Designing a helical minibinder for a tail assembly chaperone

A phenylalanine sits in the middle of the site on our target, a tail assembly chaperone protein, offering its ring between a short, glycine-containing loop and a neighboring helix. The starting design is an 84-residue helical minibinder that lies across it. However plausible they look, the structures and binding effects described here are computed, and none has been measured.

Target sequence: MDKKLLDALAAKAEQRKADKAKAKQFEVGGQMLDFVKIGHTAQLDAYEAFIEASGNVSTSLSIAAQVIYDCCPALQEPALHAALGITDPYDTVWALMSVREVNVLGQQIFAWLELLPEDENAKAEQDPAKN

Starting binder sequence: SESIIERILKILKQLKEKVSEESIDEAMEKLRELAEESSEETKKVLENAIEIVEEVKKNPEHADDLLNIIQFFLRFFFYAEDNR

Backbone model:
């Protein structure tokens, strides 16, 4: 293996490790919460499940909600589940977020996890007085 | 040049701009015709898109939300297909 290639790959791996440790904030239920990237295996599982859903609404939204939950430690707090009367932890997302909110945040999370490219057209649509 | 997923997205975007019984029926007809031309994998995607348009017909006041949901998946699926 070329030493330059090895050094470049090692530097890339170190950069990705640092990015993974950094929390990113997203809004849930009117609160800015910390999100932490799920592990590589969980990301691949979500990717494959989303492909397999083939556009089924219930399945696709369920997968998005699970990814939101898995990336957000605050939603995983047992005290929150108890306060909301939740027995299925993934119902925590549905207790705090509408279908519309899950759809929007799900796209943001997928892009943040690099499972969906950032869409230059989506940025343009958001910028020019489009609501 | 234009992929089948891009054609689906255009059909749904047109429907989203003006929701009426006529535009719903037209979108459904176009999606069914496209399904006849498609591989078995893409046909499954189109069948789910048709189900969304049927739901828009039942609940037209929720059209934007329903169409935004399927557009999330279609953009994901287009990206995934492009990387195969």
């Amino acid at each position: 293996m070329d030493k330059k290639l090895l050094d470049a790959l090692a530097a890339k791996a170190e950069q990705r490790k640092a990015d993974k440790a950094k929390a990113k904030q997203f809004e849930v239920g009117g609160q800015m919460l910390d999100f932490v990237k799920i592990g590589h295996t969980a990301q691949l599982d979500a990717y494959e499940a989303f492909i397999e859903a083939s556009g089924n609404v219930s399945t696709s939204l369920s997968i998005a909600a699970q990814v939101i939950y898995d990336c957000c430690p605050a939603l995983q707090e047992p005290a929150l589940h108890a306060a909301l009367g939740i027995t299925d932890p993934y119902d925590t997302v549905w207790a705090l977020m509408s279908v519309r909110e899950v759809n929007v945040l799900g796209q943001q999370i997928f892009a943040w996890l690099e499972l969906l490219p950032e869409d230059e057209n989506a940025k343009a649509e958001q910028d020019p007085a489009k609501n | 040049s234009e992929s089948i997923i891009e054609r689906i997205l255009k059909i749904l975007k047109q429907l989203k701009e003006k929701v009426s019984e006529e535009s719903i029926d037209e979108a459904m007809e176009k999606l069914r015709e496209l399904a006849e031309e498609s591989s078995e994998e893409t046909k499954k995607v189109l069948e789910n898109a048709i189900e969304i348009v049927e739901e828009v017909k039942k609940n037209p006041e929720h059209a934007d939300d329903l169409l935004n949901i399927i557009q999330f998946f279609l953009r994901f699926f287009f990206y995934a297909e492009d990387n195969r």

That phenylalanine is the target's F50. It shares a nonpolar surface with Y47, I51 and F110, flanked on one side by the S54–G55–N56 loop and V57, and on the other by N103, G106, Q107 and the E114–D119 loop. The binder presents mainly its fourth helix: F72, F73 and F76 surround the target's F50, Y79 lies against L115, L116 and P117, R75 hydrogen bonds to Q107, and D65 forms a salt bridge with R100. From the binder's third helix, N48 hydrogen bonds to the backbone of the target's S54.

Each variant is made from the working design, the best one so far, and compared with it. Replacements are always in the binder.

The first variant combines I70L, F72Y and F73A, and predicted binding is weaker. No reliable pose emerges, so only the old contacts can guide us. The two phenylalanines covered the target's F50, while I70 touched its G55. Alanine removes one ring and tyrosine adds a hydroxyl to the other, either of which could spoil the packing. The starting design stays.

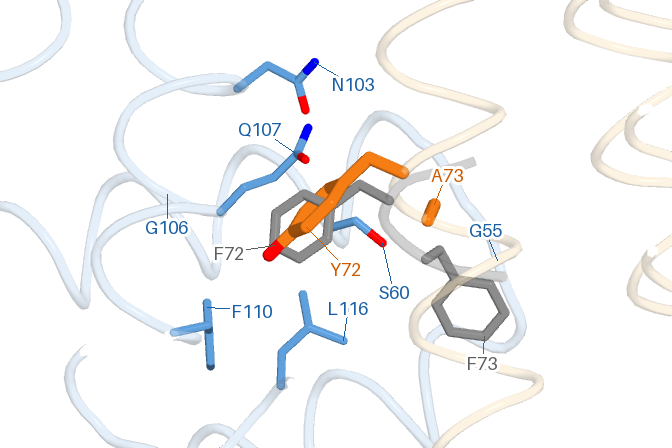
F72Y and F73A near the target's G55, N103, Q107 and F110, with old side chains gray, new ones orange and target residues blue. Throughout, dashed lines are the polar contacts of just the one model drawn; the text counts only contacts that most of the models share.

With F72L, A80S and R84S, predicted affinity is much lower, and the binder cannot be placed with confidence. Leucine is hydrophobic but may not fill the space that F72 occupied between the target's F50, G106 and F110. Serine at 80 also brings a polar group to a contact with the target's Y47. R84, in the binder's tail, only grazed the target's I51.

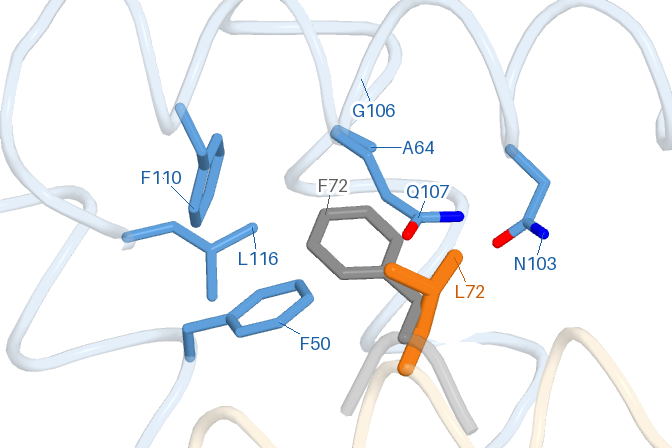
F72L laid onto the earlier design's pose, among the target's F50, N103, G106 and F110.

Next come I69P, F73I and A80V, which together make predicted binding stronger. I73 keeps the target's F50 and G55, trading S54 for V57 and S60. P69 holds on to V57 and L61 but lets go of V99 and N103, and V80 meets Y47 as the alanine did. Elsewhere in the binder, I70 moves from the target's G55 to V57, F77 picks up S54, and Y79 gains a hydrogen bond to the backbone of E114, while N68 loses its backbone hydrogen bond with N103. The helix seems to settle a little differently, though no single replacement can take the credit. All three enter the working design.

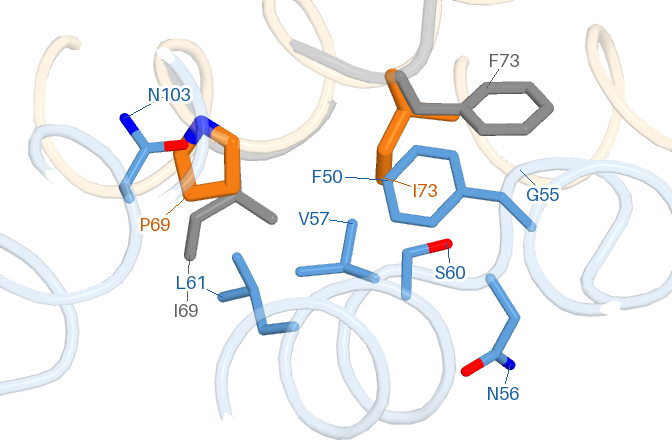
F73I and I69P beside the target's F50, G55, V57, S60 and L61.

L46I, alone in the third helix, is predicted to be very harmful. Neither side chain has a lasting contact with the target, and the only loss at the interface is between binder P69 and target V57. That hardly explains so large an effect; perhaps the branching of isoleucine near the backbone disturbs the binder's own packing.

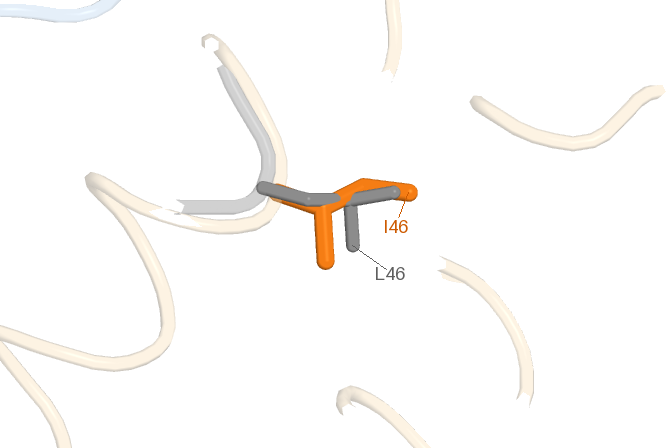
L46I in the binder, with no target residue near enough to draw.

For N68Q, predicted binding is far weaker. The asparagine only brushed the target's N103, and glutamine offers the same amide on a slightly longer arm, yet the model no longer finds a convincing pose. The contacts give no explanation.

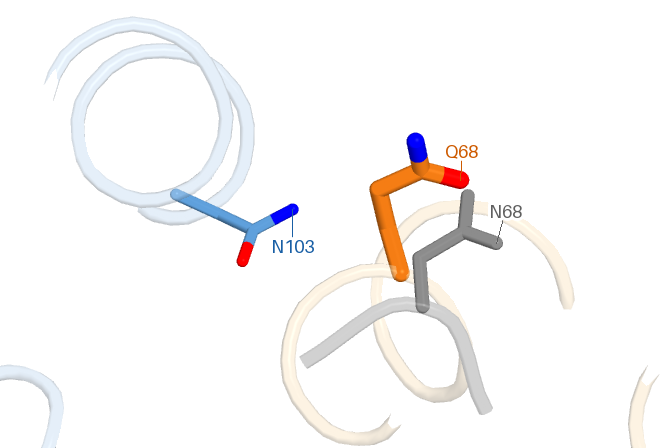
N68Q next to the target's N103.

Predicted affinity is lower with K44T. From the third helix, the lysine rested against the target's S54, which threonine scarcely reaches. This suggests that the length of lysine is useful along the rim of the site, and K44 stays.

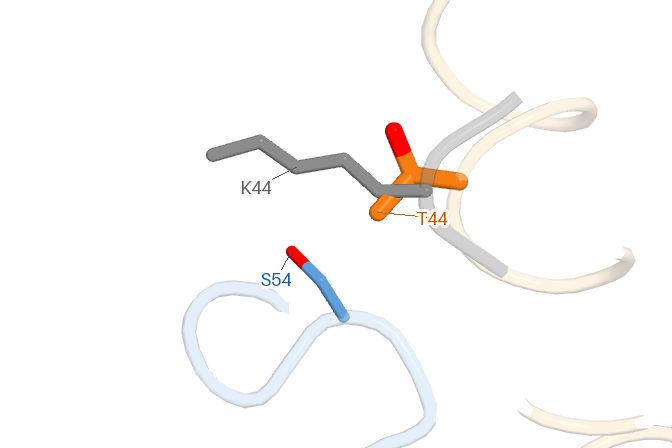
K44T beside the target's S54.

The combination of I70A, F72A and I73M gives much weaker predicted binding, with no dependable pose. F72 had been reaching from the target's F50 and A64 across to F110 and L116, a space that alanine would leave largely empty. The target's V57 also stands to lose both I70 and the compact I73, so the damage may be shared.

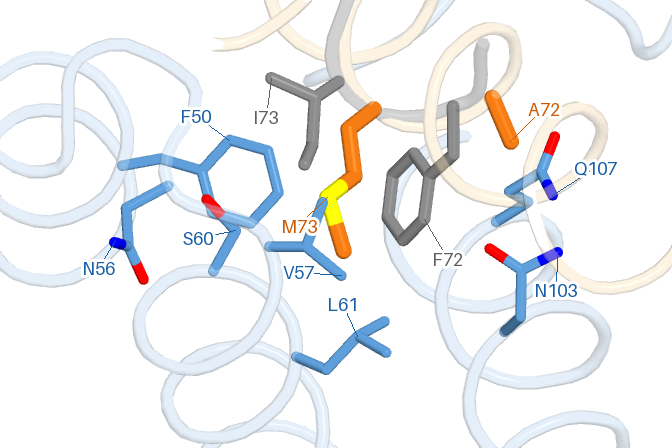
F72A and I73M laid onto the earlier design's pose, near the target's F50, V57, N103 and Q107.

Taken together, D65E, I70V and R75M are predicted to be very harmful. Glutamate keeps the charge but fails to maintain the salt bridge with the target's R100, and the shorter V70 makes only glancing contact with V57. Methionine cannot replace the hydrogen bonds that R75 made to the target's Q107 and the backbone of P117. The binder's K44 also leaves S54, and its Y79 loses the bond to E114. The interface appears to loosen on several sides at once.

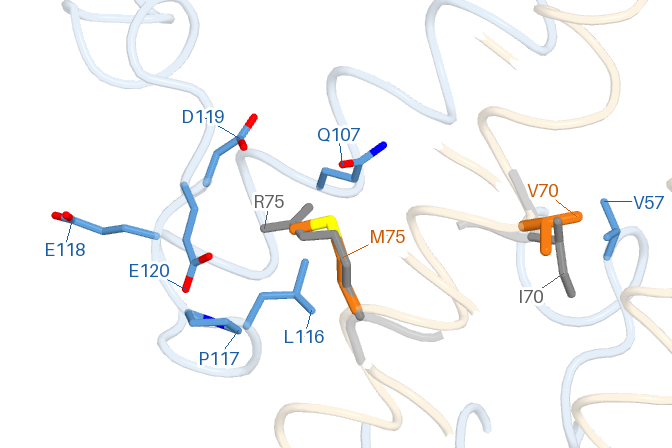
R75M and I70V with the target's V57, Q107, L116 and P117.

When N68W, F72W and Y79R are introduced, predicted affinity is far lower, and the complex is too uncertain to read. Tryptophan may be too large for the space around the target's G106, which has no side chain and allows a close approach. Arginine gives up the ring that Y79 laid against the target's L115, L116 and P117, and position 68 has already proved sensitive.

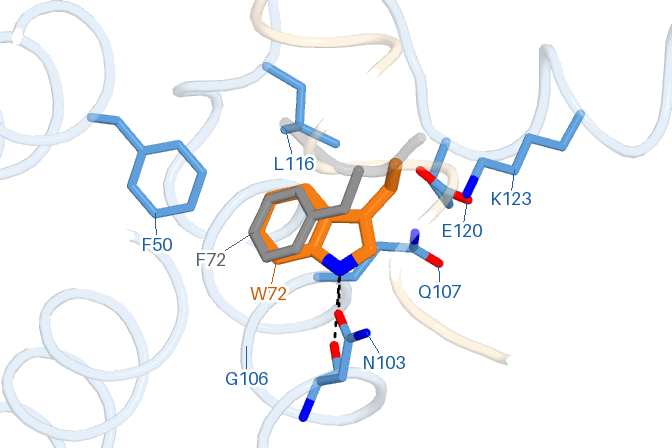
F72W among the target's F50, N103, G106, Q107 and L116.

V45I and I50L, both in the third helix, yield stronger predicted binding. The binder's I45 meets the target's S54 as valine did, with an extra carbon that may improve the fit. Its position 50 has no consistent target contact before or after, so any benefit there is presumably internal. The contacts do not tell us which matters, and both are carried forward.

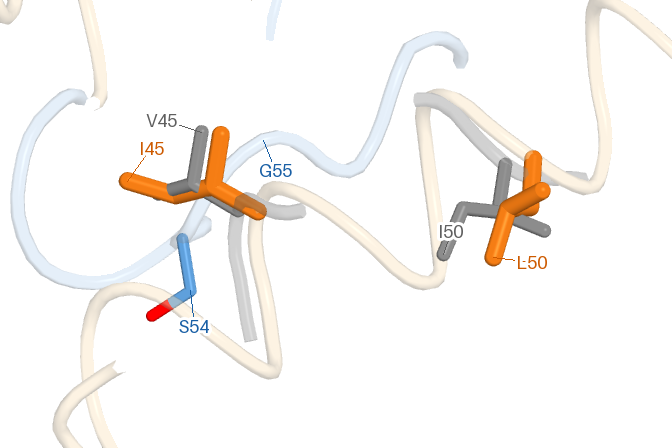
V45I and I50L, with the target's S54 and G55.

A variant carrying N48S, F76L and Y79L has much weaker predicted binding and no trustworthy pose. N48 had hydrogen bonded to the backbone of the target's S54 while lying against G55 and N56, and serine may be too short to do so. The leucines offer less surface than the rings they replace, F76 against the target's Y47, F50, I51 and F110, and Y79 against its L115–P117 stretch.

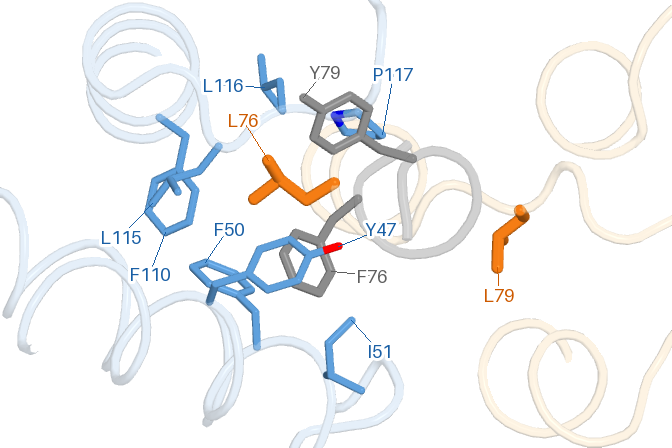
F76L and Y79L facing the target's Y47, F50, F110 and L116.

By itself, I73W makes predicted affinity far lower. Isoleucine fitted among the target's F50, G55, V57 and S60, whereas tryptophan leaves the binder without a well-defined placement. Since the starting phenylalanine did dock here, the likely trouble is the bulk of the double ring rather than aromatic character as such.

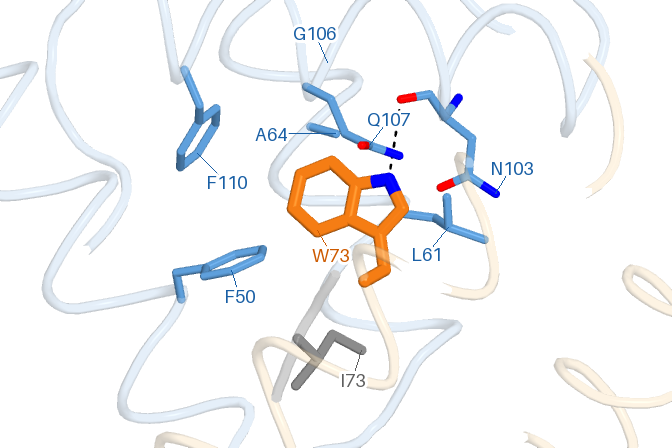
I73W with the target's F50, L61, A64 and F110.

Pairing N48L with F72H is predicted to be very harmful, and again the pose is uncertain. Leucine has no amide with which to bind the backbone of the target's S54. Histidine keeps a flat ring at 72, but a smaller, more polar one, probably a poor partner for the target's F50 and F110.

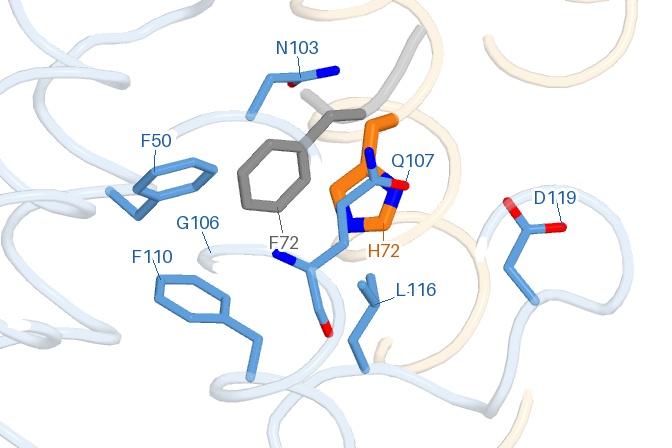
F72H laid onto the earlier design's pose, near the target's F50, G106, Q107 and F110.

With I70Y and F77A, predicted binding is much weaker, and no pose can be relied on. Tyrosine may crowd the place where I70 met the target's V57, while alanine strips away the ring that covered its I51 and S54. Either could be responsible.

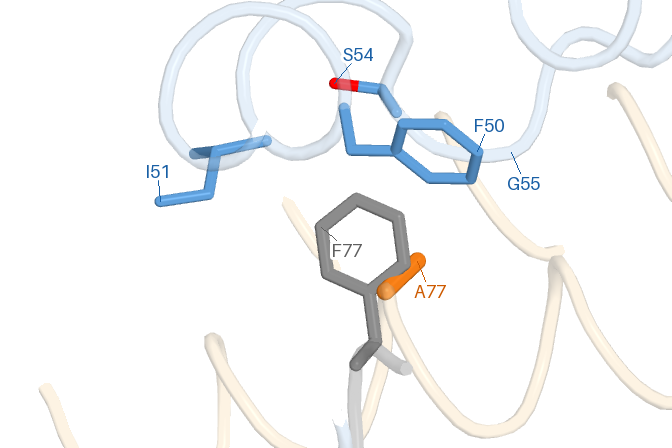
F77A near the target's F50, I51, S54 and G55.

F76L returns, now with V80K, and predicted affinity is far lower. The binding geometry is unresolved, but both original residues lay against the target's Y47. Shrinking the ring at 76 and adding a charge one turn away would plausibly undermine that nonpolar end of the site.

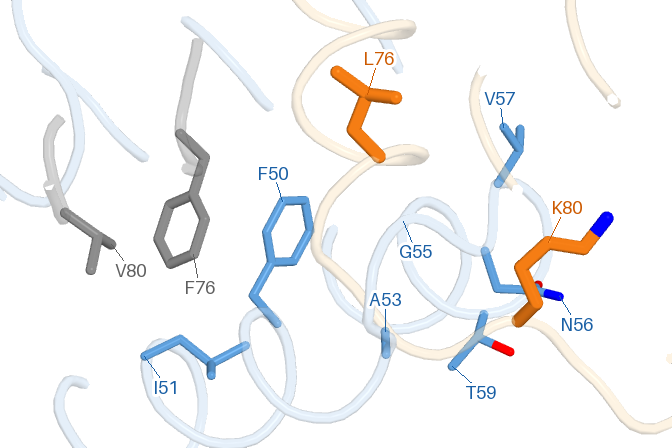
F76L and V80K laid onto the earlier design's pose, with the target's F50, I51, G55 and V57.

The single replacement F78I is predicted to be helpful. Although it lies in the fourth helix, position 78 makes no sustained contact with the target as either residue. Its neighbor Y79, however, gains packing against the target's E114. The effect is probably indirect, perhaps through how the helix sits within the binder. I78 joins the working design.

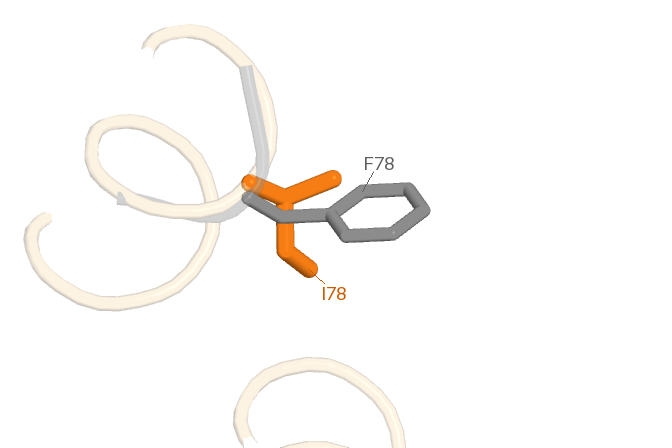
F78I in the binder, with no target residue within drawing distance.

For F72V with V80T, predicted binding is far weaker, without a credible pose. Valine is unlikely to span the distance from the target's F50 to Q107 and L116 as the ring did. Threonine matches the shape of V80 but brings a hydroxyl to its contact with the target's Y47 and I51.

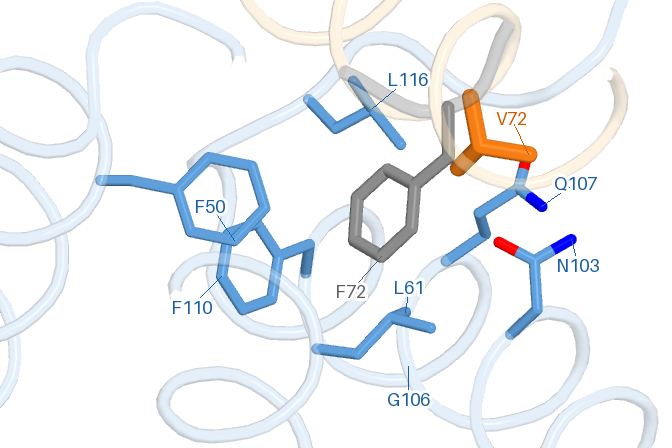
F72V laid onto the earlier design's pose, among the target's F50, N103, G106 and F110.

Combining F77M, Y79F and V80T gives much lower predicted affinity. M77 keeps the target's S54 but loses I51, and T80 keeps I51 but loses Y47. F79 still lies on L115, L116 and P117, but it loses E114, having no hydroxyl to offer that backbone. Farther away, the binder's N48 and I52 part from the target's N56 and V57. These modest losses may add up, and the working design stands.

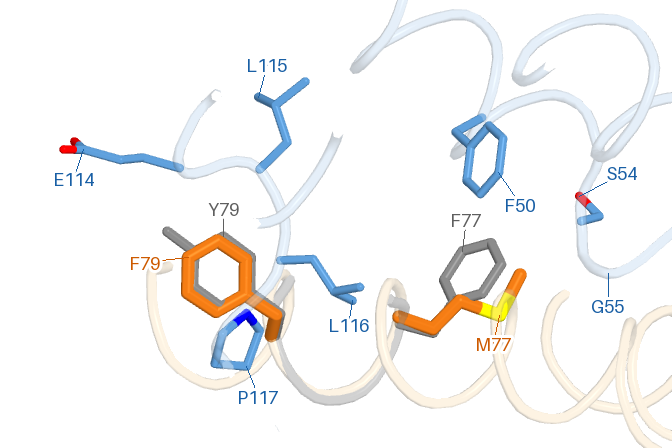
Y79F and F77M with the target's F50, S54, E114, L115, L116 and P117.

The best design overall therefore carries V45I, I50L, I69P, F73I, F78I and A80V. Its predicted binding is much stronger than that of the starting design, and its interface is modelled with confidence.

Final binder sequence: SESIIERILKILKQLKEKVSEESIDEAMEKLRELAEESSEETKKILENALEIVEEVKKNPEHADDLLNPIQFILRFFIYVEDNR

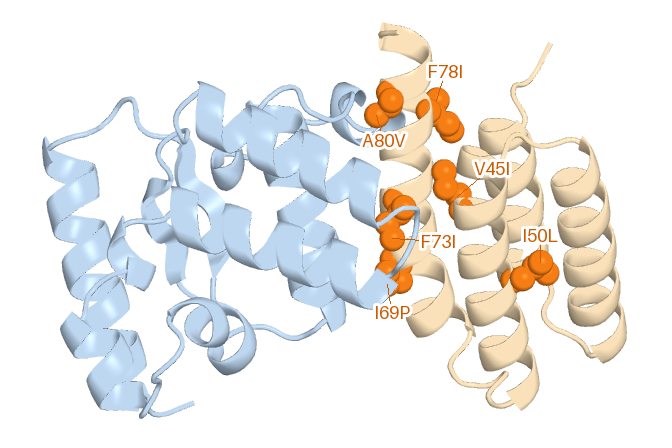
The whole final complex, with the target pale blue, the binder pale orange and the side chains that differ from the start as orange spheres.

For this target, the predictions favor a helix that covers F50 and its neighbors with closely fitted hydrophobic side chains. Binder positions 72 and 76 form the center, and both look best as phenylalanine: every variant that replaced either fared worse, although always alongside other changes. Isoleucine suits 73, where tryptophan should be avoided. P69 and I70 cover the target's V57, while F77 and V80 cover the end near I51 and Y47, where variants with a polar or charged residue at 80 did poorly.

Around that center, the predictions favor keeping the binder's polar anchors: N48 for the backbone of the target's S54, D65 for R100, R75 for Q107 and the P117 backbone, and Y79 for the E114 backbone and the loop beyond it. These too were changed only in combinations. Single replacements support the long lysine at 44, asparagine over glutamine at 68 and, away from the interface, leucine at 46 and isoleucine at 78. Even a conservative change at a position with little or no target contact should not be assumed harmless.